The starting design was an 87-residue helical minibinder that lay with its first and third helices against the strands and loops of a cupin domain-containing protein from Kordiimonadales.

Target: MIGIEEIARKLQMEPHPEGGFYKRTYCSDVKLEGGKRGTASAIYFILPSGLQSRWHTTDGDELWFWHAGSPLDLLVANAEGKASKTIKLGNDFMGNEVLQFTVPARHWQAARCAGQNANDWTLVSCVVSPEFQFEGFVMAEEGWTPSL

Starting binder: GGEGEEDEAEKERDRDMLDEIEEEIDKMLEKARKGKHKLDPEEKEELLRELQELKDKAKEVKEAGEFGDEVDKAEERLFWLLYELNK

Structure prediction before any mutation:
Amino acid sequence: MIGIEEIARKLQMEPHPEGGFYKRTYCSDVKLEGGKRGTASAIYFILPSGLQSRWHTTDGDELWFWHAGSPLDLLVANAEGKASKTIKLGNDFMGNEVLQFTVPARHWQAARCAGQNANDWTLVSCVVSPEFQFEGFVMAEEGWTPSL
Amino acid sequence: GGEGEEDEAEKERDRDMLDEIEEEIDKMLEKARKGKHKLDPEEKEELLRELQELKDKAKEVKEAGEFGDEVDKAEERLFWLLYELNK
Repeated sequence: MIGIEEIARKLQMEPHPEGGFYKRTYCSDVKLEGGKRGTASAIYFILPSGLQSRWHTTDGDELWFWHAGSPLDLLVANAEGKASKTIKLGNDFMGNEVLQFTVPARHWQAARCAGQNANDWTLVSCVVSPEFQFEGFVMAEEGWTPSL
Repeated sequence: GGEGEEDEAEKERDRDMLDEIEEEIDKMLEKARKGKHKLDPEEKEELLRELQELKDKAKEVKEAGEFGDEVDKAEERLFWLLYELNK
């Protein structure tokens, strides 16, 4: 398996605070009616094994697309931070993995690489529609987790 | 060259992102001053300084009109500061 840092260099990605790397690859020039906000934005995101991203919400739908590496555990919960469940993204679409998943606006989400080895990683794209804005982004405090 | 309209659209998006970054910095400064965080006084002072420096840099980039990778750098720095404030 190619190392995560070699991939990040090739794809010109930036370090992410929670580990791994990301790169914004698309911001739509098509705007929502009556505003400056684009209809979508997209990033590459690569996450190493052993780390979990911070729980967050966005004010747009967030679509996750698995591309390569290990399966990803996509952790989701409803807007109230309850009814948590795990969606496994990966290449085994004939089994128990899906290639893509949509987290509805204002629902909670977090991700972790499901690889069992220290050098494992998962590469995905994340699309937010309407485009990502800090105004609509809510980050949970460190250590916060949703309830069942 | 022949991509002038796309170049102006990109600059407009970059300017809008820097505006949003400045607005988020203002919210973070307010949260930090209200003491809604787990930072000790020295960490708080450093965060306030870094937020102001980033805000000043965003203004400088907008005034210069030469965005390049400065928007990506500012966004990355803002994410790091946001994680610091919410640790």

All structures and binding effects here were computed, so experiments might show something different.

The binder's third helix ran across a largely hydrophobic patch, with Leu78, Phe79 and Leu82 against the target's Phe132, Phe134, Phe137 and Met139. From the first helix, Glu20 hydrogen-bonded to the target's backbone at Phe134 and Glu135. Salt bridges tied the binder's Arg13, Asp16 and Glu75 to the target's Asp29, Lys36 and Arg24, respectively. This design was the initial baseline.

Introduced into this binder, aspartate in place of Glu20 and leucine in place of Tyr83 were a large predicted setback for binding. The variant could not be placed reliably on the target. Tyr83 had reached the target's His16, Pro17, Glu18, Arg54 and Met139, a spread that leucine would probably struggle to cover, though the pair alone could not assign blame.

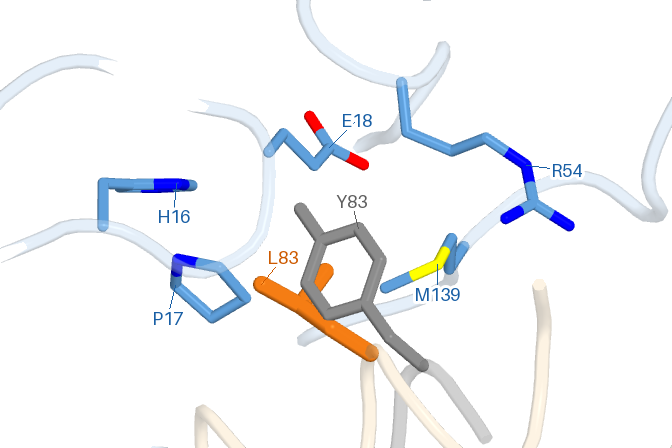
Leucine in place of Tyr83 near the target's His16, Pro17, Glu18, Arg54 and Met139, with the old side chain gray, the new one orange and target residues blue. Here and below, any dashes link polar atoms that lie close in one sampled model; a bond that most other predictions lack is treated as absent in the text.

Isoleucine in place of Glu24, with tyrosine in place of Lys87, registered as a steep predicted regression from the baseline. No dependable binding mode emerged. Glu24 had rested against the target's Phe134 and Lys87 had only grazed its Glu142, modest contacts that did not explain so large a loss.

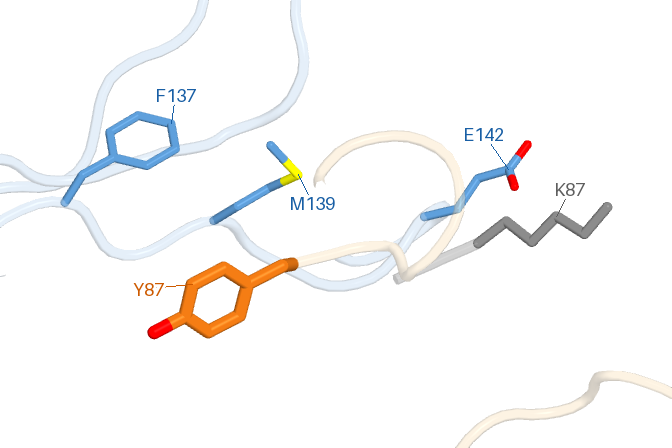
Tyrosine in place of Lys87, laid onto the earlier pose near the target's Phe137, Met139 and Glu142.

Lysine in place of Glu76 and glutamate in place of Lys87 were together likely detrimental to binding. Lys76 turned a like-charge encounter with the target's Glu14 into a salt bridge. However, Glu87 now sat near the target's Glu142, and the binder's Glu23 near its Glu135, so new repulsion may have outweighed the gain.

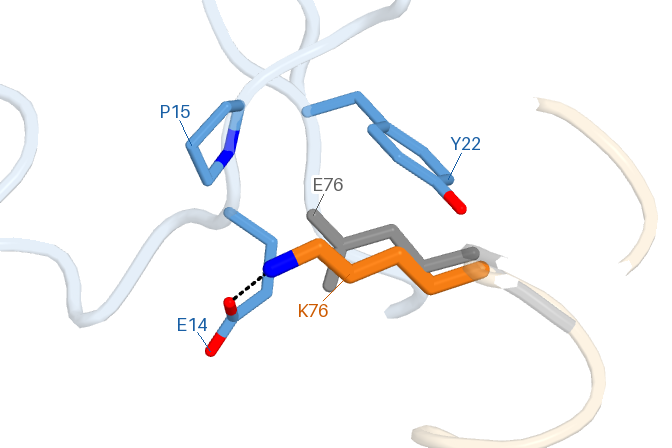
Lysine in place of Glu76, with the target's Glu14, Pro15 and Tyr22.

With arginine in place of Glu23 and threonine in place of Trp80, binding was expected to increase relative to the baseline. Neither residue at position 23 held a steady contact, and Thr80 only brushed the target's Pro17, against which the tryptophan had leaned. The contacts offered no clear explanation, although less negative charge near the target's Glu135 might have helped. Both mutations were carried forward.

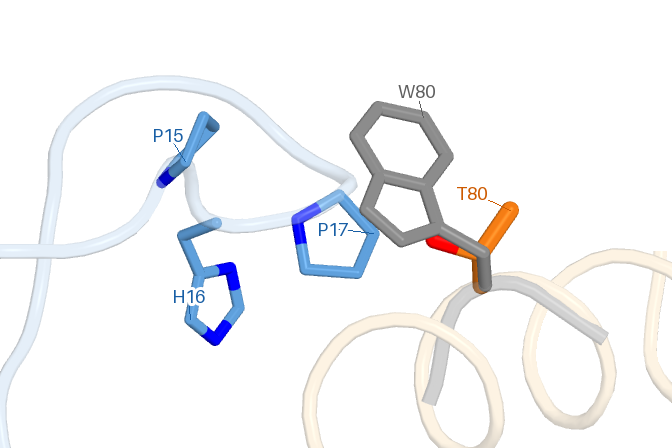
Threonine in place of Trp80, with the target's Pro15, His16 and Pro17.

For aspartate in place of Glu20 and methionine in place of Leu82, the prediction was that binding went sharply up. Asp20 kept the backbone hydrogen bonds to the target's Phe134 and Glu135, despite lying close to the latter's charge. The flexible Met82 retained the target's Phe137 and Met139 and also reached Phe134. The binder's Asp16, Met17 and Ile21 gained packing with the target's Lys36, Arg24 and Phe134, respectively, suggesting a snugger first helix.

Neither mutation could take sole credit, but aspartate's acceptability here pointed toward Leu83 as the trouble in the first variant. Both joined Arg23 and Thr80 in the new baseline.

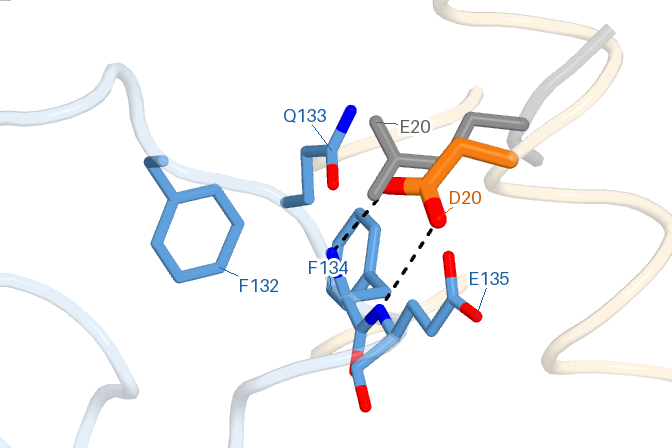
Aspartate in place of Glu20, with the target's Phe132, Gln133, Phe134 and Glu135.

Introducing tyrosine in place of both Leu78 and Phe79 was a major setback for modelled binding. Tyr78 still met the target's Phe134, but Tyr79 gave up Phe132 and Phe137 while picking up Tyr22. The binder's Asp72 also lost a salt bridge that it made to the target's Arg24 in the baseline. The added bulk and hydroxyl groups probably fitted poorly among the aromatic rings, and new contacts elsewhere did not compensate.

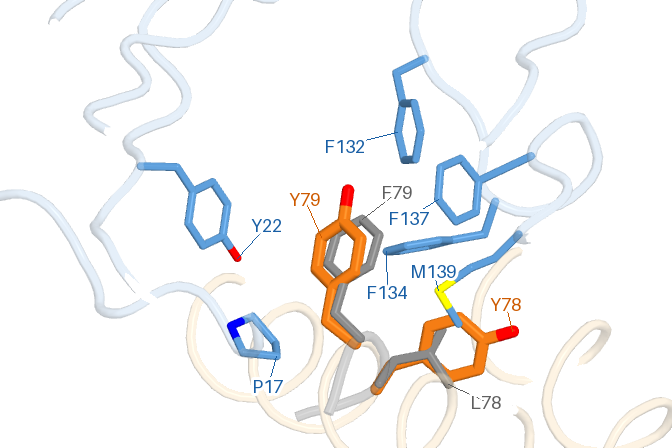
Tyrosines in place of Leu78 and Phe79, with the target's Pro17, Tyr22, Phe132, Phe134, Phe137 and Met139.

Lysine in place of Arg13, with glutamine in place of Lys59, came out far behind the baseline in predicted binding. The variant's position on the target was uncertain. Lys59, on the second helix, had made no lasting contact, whereas Arg13 had lain against the target's Cys27 and paired with its Asp29. I suspected that positive charge alone could not replace arginine's reach and flat guanidinium group.

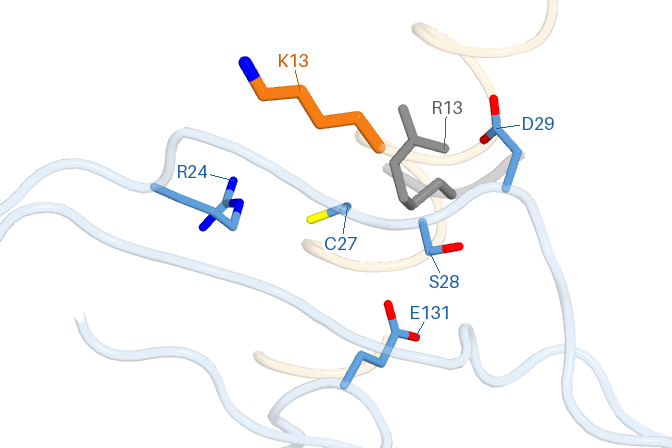
Lysine in place of Arg13, laid onto the earlier pose near the target's Arg24, Cys27, Ser28, Asp29 and Glu131.

Threonine in place of Asp20 and asparagine in place of Lys38 were likely to be very detrimental to binding. Position 38 skimmed the target's Glu141 before and after. Thr20 still touched the target's Phe134, but lost Gln133 and the backbone hydrogen bonds. That seemed the likelier cause, since a carboxylate is well suited to accepting bonds from neighboring backbone amides.

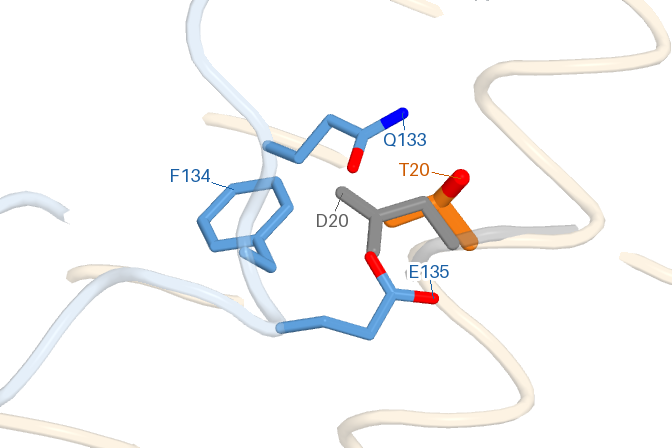
Threonine in place of Asp20, with the target's Gln133, Phe134 and Glu135.

Once arginine stood in place of both Glu76 and Leu78, binding was expected to fall far below the baseline. No convincing complex was obtained. Arg76 could in principle have paired with the target's Glu14, but Arg78 put a long, charged group where leucine had met the target's Phe134, plausibly disrupting the hydrophobic patch.

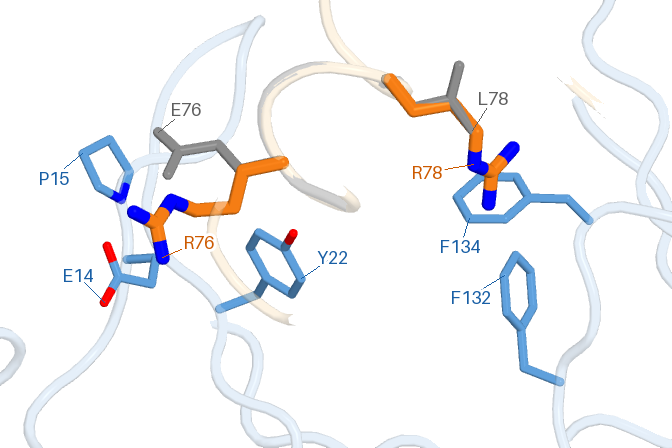
Arginines in place of Glu76 and Leu78, laid onto the earlier pose near the target's Glu14, Pro15, Tyr22, Phe132 and Phe134.

The call for phenylalanine in place of Asp20 and alanine in place of Glu76 was that predicted binding went steeply down. Ala76 exchanged the like-charge encounter for contact with the target's Glu14 and Tyr22. Phe20 lay along the target's loop from Gln133 to Glu135 but could not hydrogen-bond to it, and the binder's Asp16 lost its salt bridge to the target's Lys36. As with threonine, packing apparently could not replace the carboxylate.

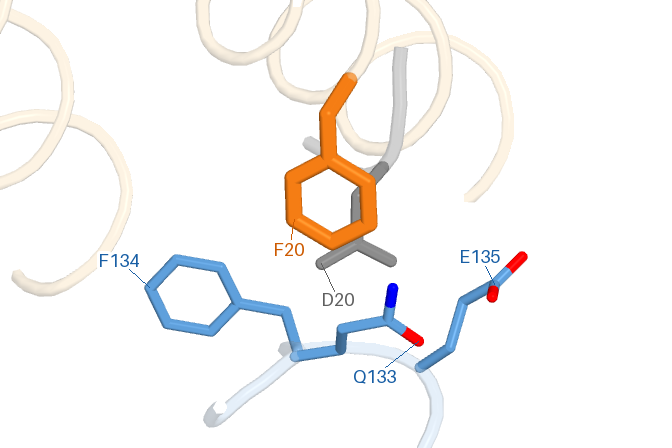
Phenylalanine in place of Asp20, with the target's Gln133, Phe134 and Glu135.

Brought into the baseline, leucine in place of Asp16 and glutamine in place of Glu76 were a severe predicted setback. Gln76 touched the target's Glu14 and Tyr22, while Leu16 lost hold of its Lys36. The binder shifted, bringing its Leu51 and Gln52 onto the target's loop at Phe134 and Glu135, and breaking the salt bridges from its Glu12 and Arg13 to the target's Lys36 and Asp29. Those charge pairs may have been keeping the first helix in register.

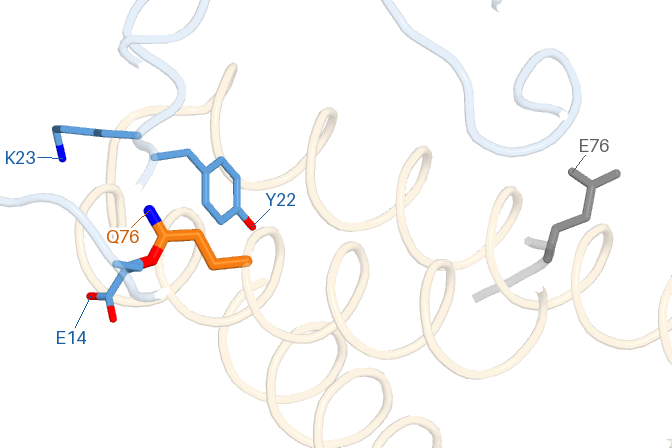
Glutamine in place of Glu76, with the old binder laid onto the new pose near the target's Glu14, Tyr22 and Lys23.

Tryptophan in place of Met17, with isoleucine in place of Phe79, marked a large regression in computed binding. The variant found no well-defined seat. Met17 had lain against the target's Arg24, and Phe79 among its Pro17, Phe132, Phe134 and Phe137. Tryptophan may have crowded the first site, or isoleucine underfilled the second.

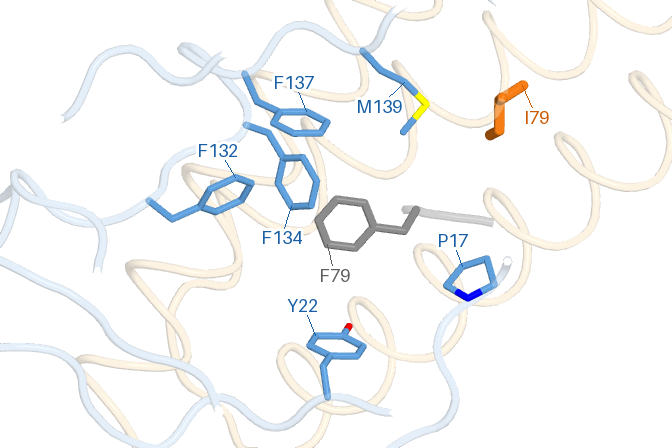
Isoleucine in place of Phe79, laid onto the earlier pose near the target's Pro17, Tyr22, Phe132, Phe134, Phe137 and Met139.

Valine in place of Ile21 and aspartate in place of Glu75 were likely detrimental relative to the baseline. Both shorter side chains still touched the target's Phe134, and Asp75 kept the salt bridge to its Arg24. The binder's Asp16 lost packing with the target's Lys36, while Met17 gained the target's Cys27. The contacts explained little, though the fit around Phe134 may have loosened.

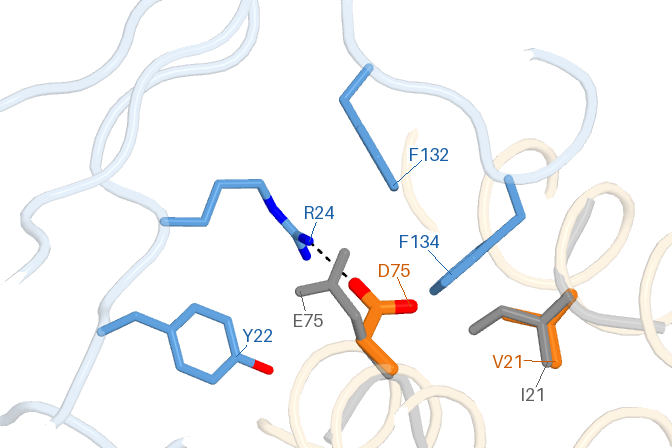
Aspartate in place of Glu75 and valine in place of Ile21, with the target's Tyr22, Arg24, Phe132 and Phe134.

With alanine in place of Arg13 and lysine in place of Glu75, binding was expected to decrease greatly. Ala13 no longer engaged the target's Cys27 or Asp29. Lys75 still touched the target's Phe134 but faced its Arg24 with a like charge. Losing a salt bridge on each helix plausibly accounted for the drop.

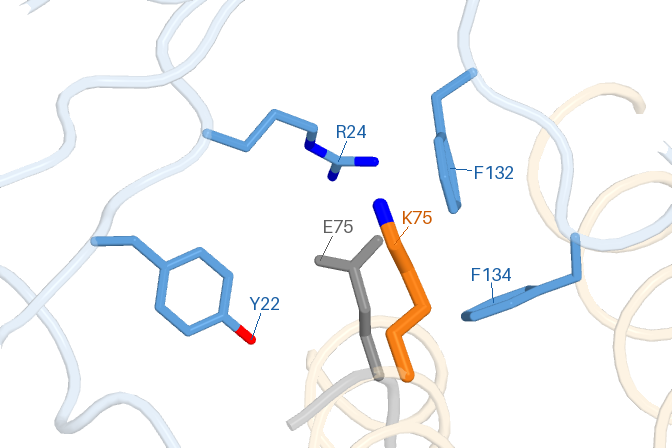
Lysine in place of Glu75, with the target's Tyr22, Arg24, Phe132 and Phe134.

For arginine in place of Glu75 and phenylalanine in place of Asn86, the computed verdict was that binding went down. Arg75 remained against the target's Phe134 without the salt bridge to Arg24. Phe86 preserved the hydrogen bonds to the target's Arg54 and Glu142, which relied on the binder's backbone, and added contact with Met139 and Glu141. Those gains apparently did not cover the lost charge pair.

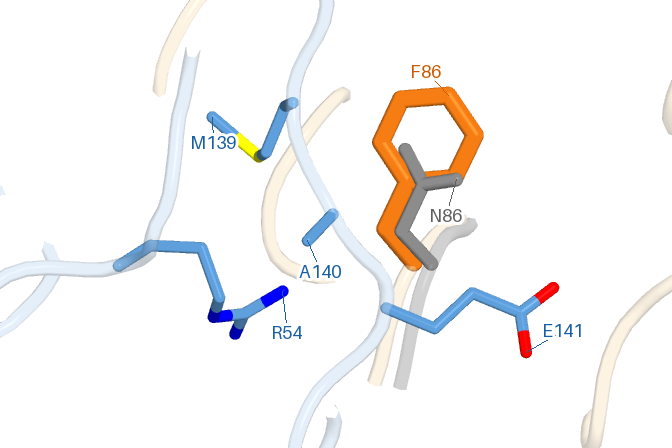
Phenylalanine in place of Asn86, with the target's Arg54, Met139, Ala140 and Glu141.

Introduced together, threonine in place of Val71 and glycine in place of Phe79 were a heavy setback for predicted binding. The variant had no trustworthy placement. Val71 had made no persistent target contact, so the missing ring was the likelier cause: glycine would leave a gap among the target's phenylalanines and could also weaken the helix.

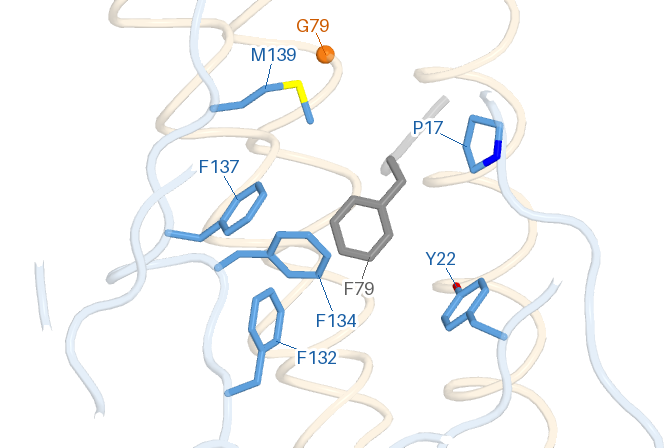
Glycine in place of Phe79, laid onto the earlier pose near the target's Pro17, Tyr22, Phe132, Phe134, Phe137 and Met139.

The best design overall carried aspartate in place of Glu20, arginine in place of Glu23, threonine in place of Trp80 and methionine in place of Leu82. It was predicted to bind far better than the start, with a confidently modelled interface.

Final binder: GGEGEEDEAEKERDRDMLDDIEREIDKMLEKARKGKHKLDPEEKEELLRELQELKDKAKEVKEAGEFGDEVDKAEERLFTLMYELNK

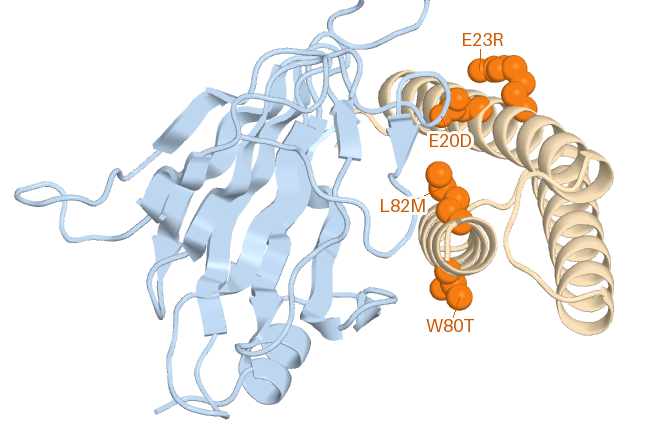
The whole final complex, with the target pale blue, the binder pale orange and the side chains that differ from the start as orange spheres.

Because mutations came in pairs, preferences at single positions remained inferences. The predictions favored a close hydrophobic fit around the target's Phe134 and its neighbors, supplied by the binder's Ile21, Leu78, Phe79 and Met82, with Tyr83 spanning the target's Pro17, Arg54 and Met139. They favored a carboxylate at binder position 20 for the target's loop backbone, arginine at 13 for its Asp29, aspartate at 16 for its Lys36 and glutamate at 75 for its Arg24. Binder position 80 did not need a large ring.

The predictions argued against replacing the binder's Phe79, putting bulky polar groups at 78, placing positive charge at 75 or removing the carboxylate at 20. No variant that relieved the like charge at binder position 76 came out ahead, so preserving the aromatic packing, backbone hydrogen bonds and flanking salt bridges appeared to matter more than removing every repulsion.